The binder covered a mostly helical surface of FliS, a flagellar secretion chaperone from Borreliaceae, where nonpolar side chains lay among small polar ones beside a short loop. The binder was a 116-residue nanobody. All structures and effects on binding described here came from computational prediction, and none was measured in a laboratory.

Target sequence: MIAKENIYKQTQINTSNPLSILIMLYDKAIQDLKVAKELIQDGNWQNGIKANEKIFHAQEIITELMSTLNFEQGGNISTNLLSIYSFLNKELENVLLKKEIHKIDNVIKQLQILNLAWKKLGKKENNITHNKLGINIVS

Starting nanobody: EVQLVESGGGLVQPGRSLTLSCAASGFTVSDYLMGWYRQAPGKQRELVAAIVGRTIKYADSVKGRFTISRDNAKNSIYLQMNSLRPEDTALYYCAAQELGEFEPYWGQGTQVTVSS

In silico complex, binder last:
Amino acid sequence: MIAKENIYKQTQINTSNPLSILIMLYDKAIQDLKVAKELIQDGNWQNGIKANEKIFHAQEIITELMSTLNFEQGGNISTNLLSIYSFLNKELENVLLKKEIHKIDNVIKQLQILNLAWKKLGKKENNITHNKLGINIVS
Amino acid sequence: EVQLVESGGGLVQPGRSLTLSCAASGFTVSDYLMGWYRQAPGKQRELVAAIVGRTIKYADSVKGRFTISRDNAKNSIYLQMNSLRPEDTALYYCAAQELGEFEPYWGQGTQVTVSS
């Protein structure tokens, strides 16, 4: 339904954050949500409070990602990302308000798909460096 | 089932103002990413303004001159266009994008012509 594979293959995504900072923000949001899942699985009320704090922090990160979208160069990619981020924050709100815990897994999955696409873009830019430092040197 | 009906286009002189309206049916505008796009002859369709939740975004070329707004009671969005310039001449489209989806619904467009 969301985070279609084609969106992260396009090279025209424009954001005001450097690519490395973008990847770090994704990693942080994903980690927050994984920690929230573990806390919910433990079942005690104190961990439930901590889980909600982690979910809220992930929502703040996604909101920051929305604020950095640049539509002059991004075009349809930027509007699609805004749509996806808005959906993910709404899903997390449903976790917080309606206890629809299973939605955390889908949000993590969608963020991971987008994060992988960003990492692939970074690897294209550094392809020569990776080849020189990679397996041939170590072997 | 989803319909978007634009209105309010016309011929205006440079420096004047115009308000575009988009009435939506088949969905609730507050649940969608709503936007105004424009297409000038020979150019690609470009985003002018978008609204989703409390987030509003503008193209740099219209910031400070155009304002997008949403009226949930009328299930409509608007584009207030001030200080119009000849380069604002275009066919203006209302668009609605279901959250998490890529394919927006499009209206048929309303022409705005800024000319002496």

Residues were numbered sequentially along each chain, without an antibody numbering scheme. Every swap was made in the nanobody, and FliS residues are marked below as the target's.

Once G100->S/F102->W was made in CDR3, the predicted interaction with the target was undermined. The G100 backbone had hydrogen-bonded to target S83, while F102 had rested against target A3, K4, I7, N80 and I84. The variant could not be placed reliably. Both swaps added bulk and may have crowded the interface, but their effects could not be separated.

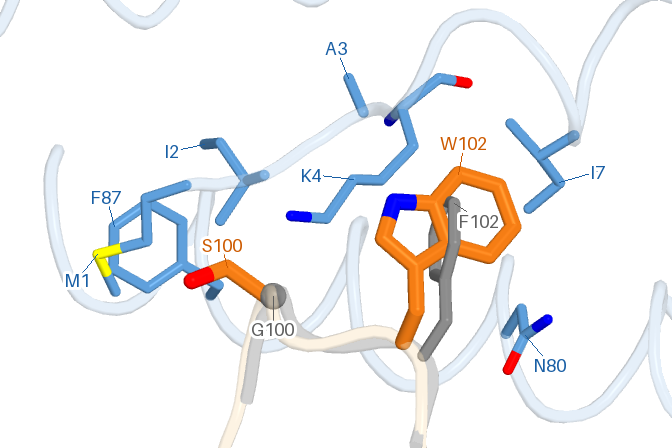
G100->S/F102->W overlaid on the earlier pose near target A3, K4, I7 and N80, with old side chains gray, new ones orange and target residues blue. Dashes in these pictures mark polar contacts in a single prediction; the text counts only contacts that most of the models share.

For predicted binding, T55->I in CDR2 was beneficial, and it was carried forward. Both residues lay against target M66. Isoleucine kept threonine's branched shape while replacing its hydroxyl with hydrocarbon, which probably suited the nonpolar methionine better.

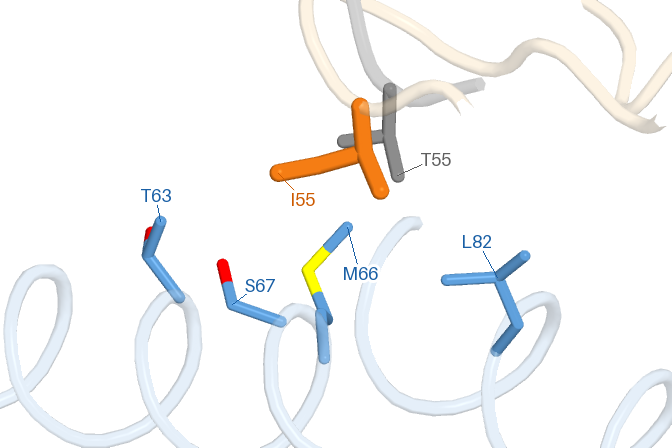
T55->I with target T63, M66, S67 and L82.

With E101->M in CDR3, modelled target engagement was comparable to that of the best design so far, so glutamate stayed. In that design E101 had hydrogen-bonded to target S83 through its backbone, whereas methionine only grazed the serine. The negative charge appeared dispensable.

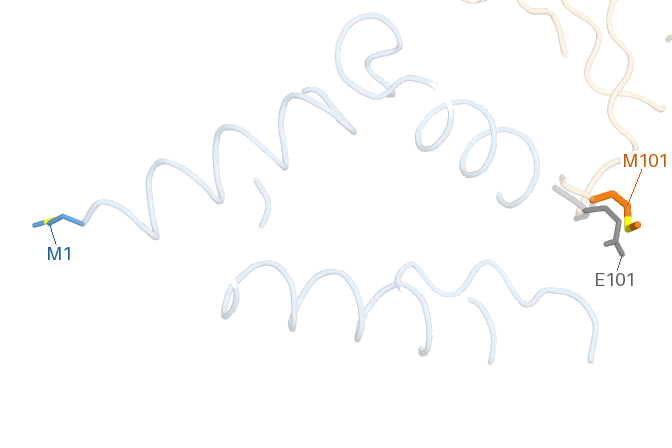
E101->M with target M1.

Between the D31->G/I55->A variant and the best design so far, the latter was by far the better predicted binder. D31 in CDR1 had lightly touched target K90, and I55 had covered target M66. No dependable pose emerged for the variant. Lost nonpolar contact, lost charge attraction or a more flexible CDR1 could each have contributed.

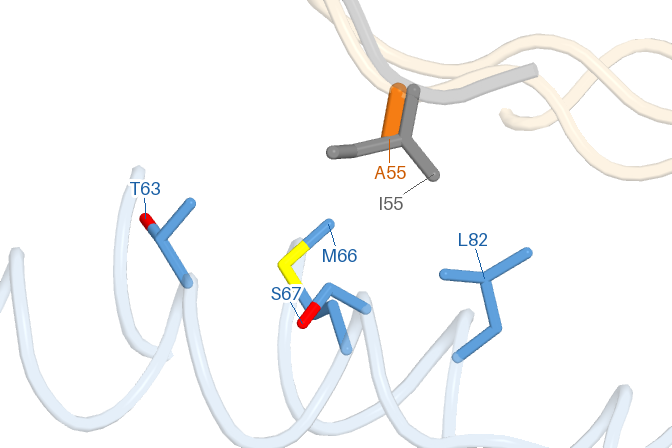
I55->A with target T63, M66, S67 and L82.

Once Q97->Y was made in CDR3, the computed interaction was severely weakened. Glutamine had hydrogen-bonded to target N80 and leaned on target S83, whereas the variant's placement was uncertain. The rigid tyrosine ring may have been too large for the space beside this helix.

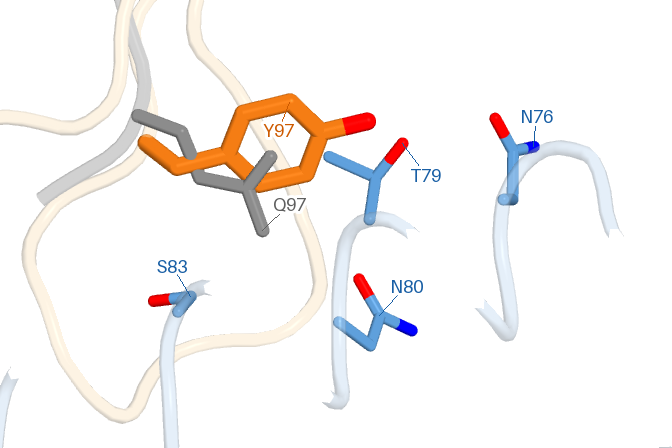
Q97->Y with target N76, T79, N80 and S83.

For predicted binding, A50->L/L99->F was helpful, and both swaps were kept. In CDR2, A50 had made no consistent contact, but leucine reached target F71. In CDR3, F99 retained leucine's contacts with target S86 and F87 and extended to target K90. Elsewhere, I55 and K57 gained packing against target S67, while Q97 lost its hydrogen bond to target N80. Both larger side chains plausibly buried more nonpolar surface, although neither could be credited alone.

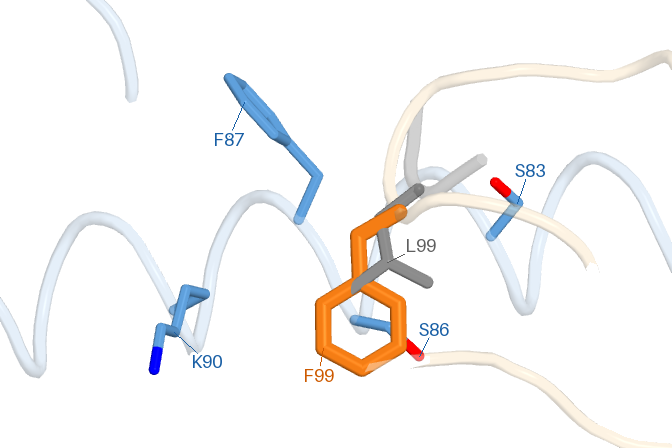
L99->F with target S83, S86, F87 and K90.

The effect of L33->Y/L50->V on modelled engagement was a large reduction from the best design so far. L33 in CDR1 had sat against target L82 and S83, and L50 against target F71. The variant gave no trustworthy pose. Tyrosine may have crowded the helix, or the shorter valine may have fallen short of the target's aromatic ring.

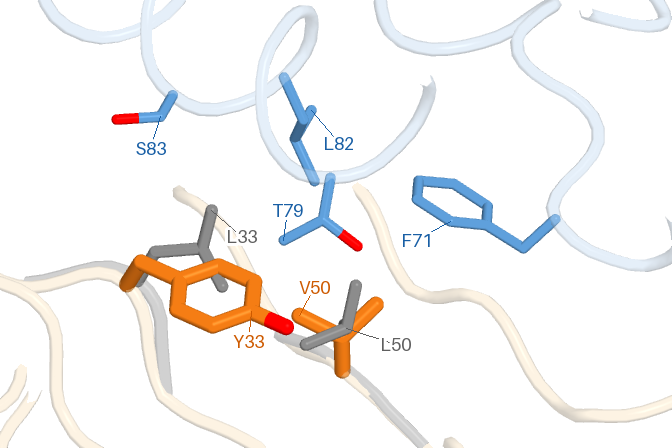
L33->Y/L50->V overlaid on the earlier pose, with target F71, T79, L82 and S83.

Of the R54->S/F99->L variant and the best design so far, the existing design was predicted to bind better. R54 in CDR2 had only brushed target T63, and serine made no lasting contact. L99 still met target S86 and F87 but no longer reached target K90. Q97 regained its hydrogen bond to target N80, while I55 lost contact with target S67. Removal of the ring was a plausible cause, though a role for the arginine could not be excluded.

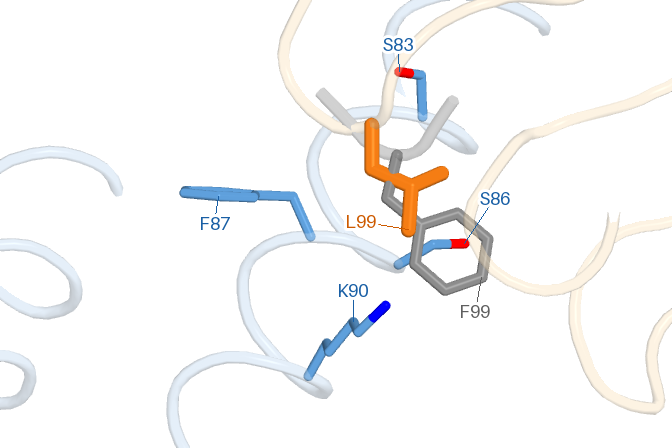
F99->L with target S83, S86, F87 and K90.

Once V52->N/G100->Y was introduced, the predicted interaction was greatly undermined. V52 in CDR2 had contacted target L82, and G100 had hydrogen-bonded to target S83, including backbone to backbone. The variant could not be positioned with confidence. Such a close backbone approach probably left little room for tyrosine, and polar asparagine may have been a poor partner for the target leucine.

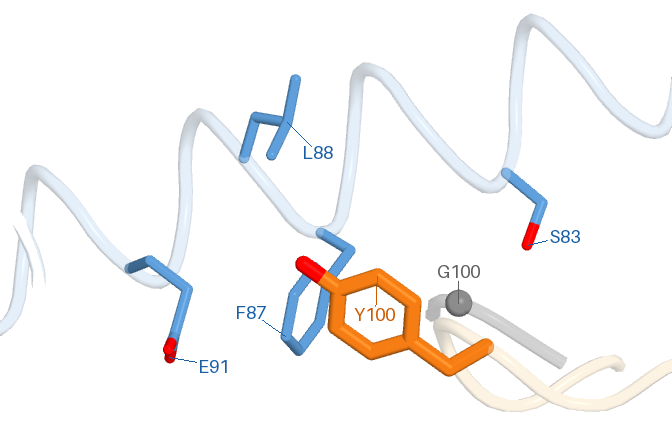
G100->Y overlaid on the earlier pose, with target S83, F87, L88 and E91.

For computed binding, F102->V was harmful. Phenylalanine had spanned target N80 and I84, but valine reached only the asparagine. Nonpolar character alone therefore seemed insufficient without the length to meet the isoleucine one helical turn away.

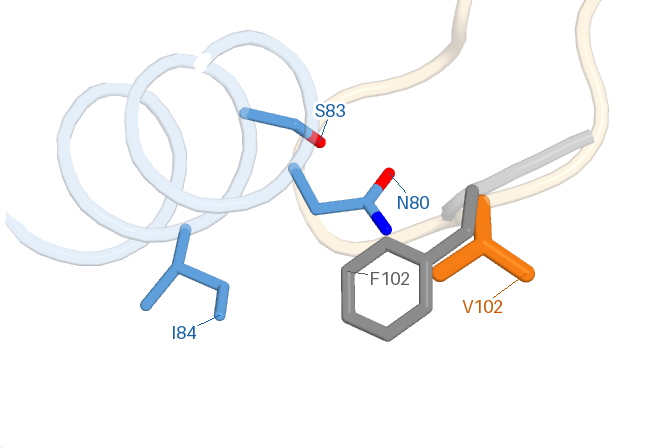
F102->V with target N80, S83 and I84.

With F99->W, modelled engagement fell far below that of the best design so far. Phenylalanine had fitted against target S86, F87 and K90, whereas the tryptophan variant had no reliable placement. A site that accommodated one ring may have been too tight, or unsuitably shaped, for two fused rings.

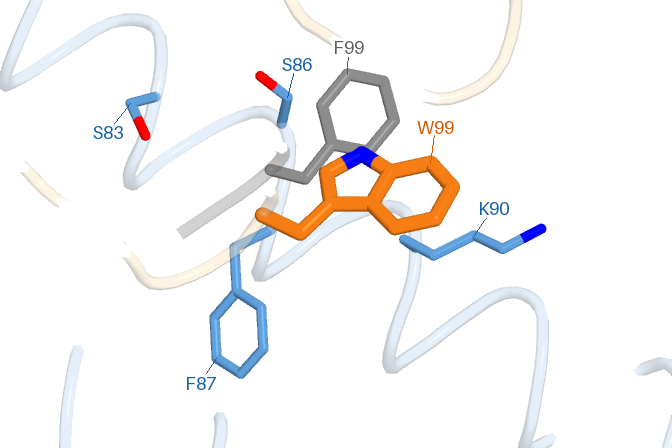
F99->W with target S83, S86, F87 and K90.

When the F102->S variant was compared with the best design so far, the variant was the poorer predicted binder. Serine lost target I84 and scarcely reached target N80. The hydrogen bond from Q97 to target N80 returned, but apparently did not compensate for the missing ring.

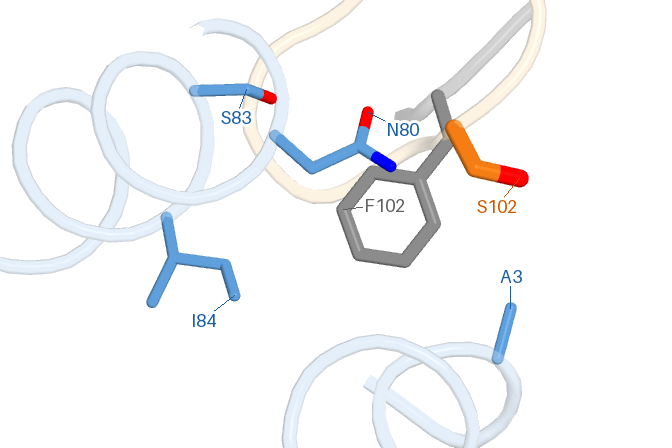
F102->S with target A3, N80, S83 and I84.

Once F99->T was made, the predicted interaction was weakened. Threonine kept contact with target S86 and F87 but lost target K90, and I55 again parted from target S67. This single swap repeated the packing losses seen in the variant that restored leucine, supporting the inference that phenylalanine's reach mattered.

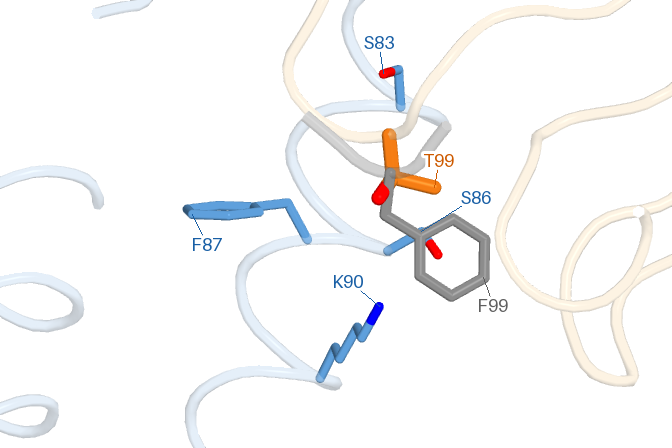
F99->T with target S83, S86, F87 and K90.

For modelled binding, F102->N was detrimental. Packing against target N80 and I84 gave way to a marginal contact with the former. Like valine and serine, asparagine failed to reach the target isoleucine, which suggested a shared cause.

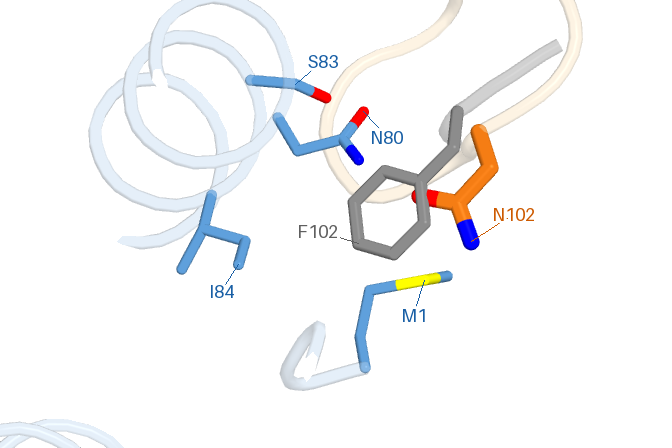
F102->N with target M1, N80, S83 and I84.

The E101->G swap left computed engagement about level with the best design so far and was not adopted. Glycine made the same backbone hydrogen bond to target S83 as glutamate. Together with the methionine variant, this suggested that the side chain here contributed little.

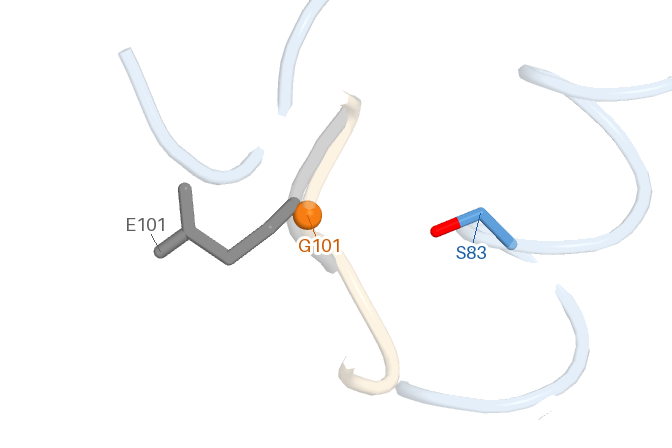
E101->G with target S83.

Of the Q97->I variant and the best design so far, the better predicted binder was the variant, which was retained. Glutamine by then only skimmed target T79, N80 and S83, and isoleucine made similarly faint contact with target T79 and S83. These contacts did not explain the gain. Possibly a compact nonpolar residue was easier to bury than an amide lacking its hydrogen bond, while avoiding the bulk of tyrosine.

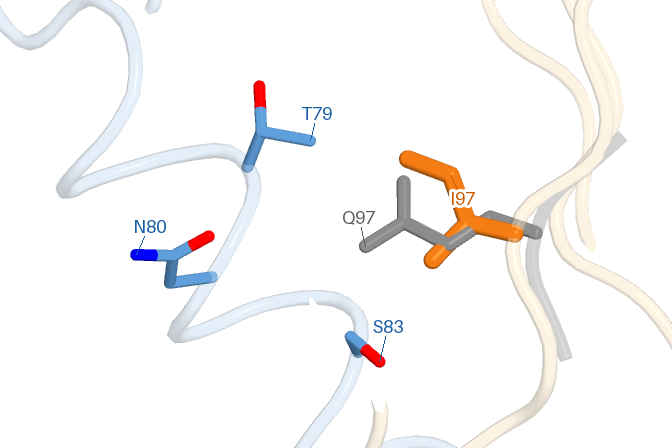
Q97->I with target T79, N80 and S83.

The best design overall carried A50->L/T55->I/Q97->I/L99->F. It was predicted to bind far better than the starting nanobody, and its interface was modelled with confidence.

Final nanobody: EVQLVESGGGLVQPGRSLTLSCAASGFTVSDYLMGWYRQAPGKQRELVALIVGRIIKYADSVKGRFTISRDNAKNSIYLQMNSLRPEDTALYYCAAIEFGEFEPYWGQGTQVTVSS

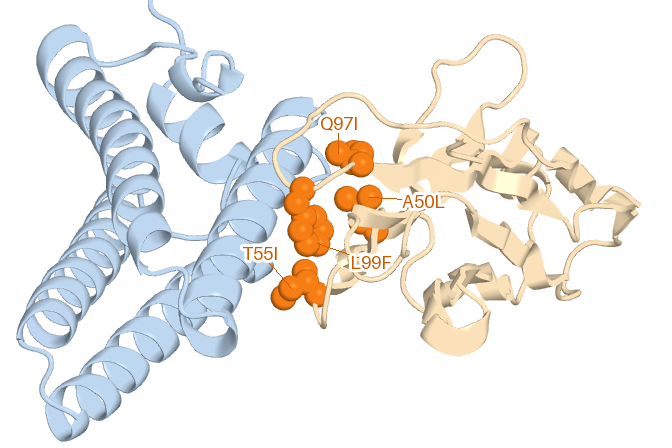
The whole final complex, with the target pale blue, the binder pale orange and side chains that differ from the start as orange spheres.

Overall, the predictions favored closely sized nonpolar side chains around a CDR3 backbone that hydrogen-bonded to target S83 through E98, G100 and E101. Phenylalanine was preferred both at binder position 99, against target S86, F87 and K90, and at 102, against target N80 and I84. Isoleucine was preferred at 55, over target M66 and S67, and at 97, whereas 101 tolerated very different residues. In the favored design, L33 and V52 also covered target L82, L47 and L50 met target F71, K57 hydrogen-bonded to the backbone of target S67 and L69, and D31 formed a salt bridge with target K90, although none of these was tested alone. The predictions argued against small residues at 99 or 102, tryptophan at 99 and tyrosine at 97. On the weaker evidence of paired swaps, they also discouraged enlarging L33 or G100, shortening L50 or I55, removing the charge of D31 and making V52 polar.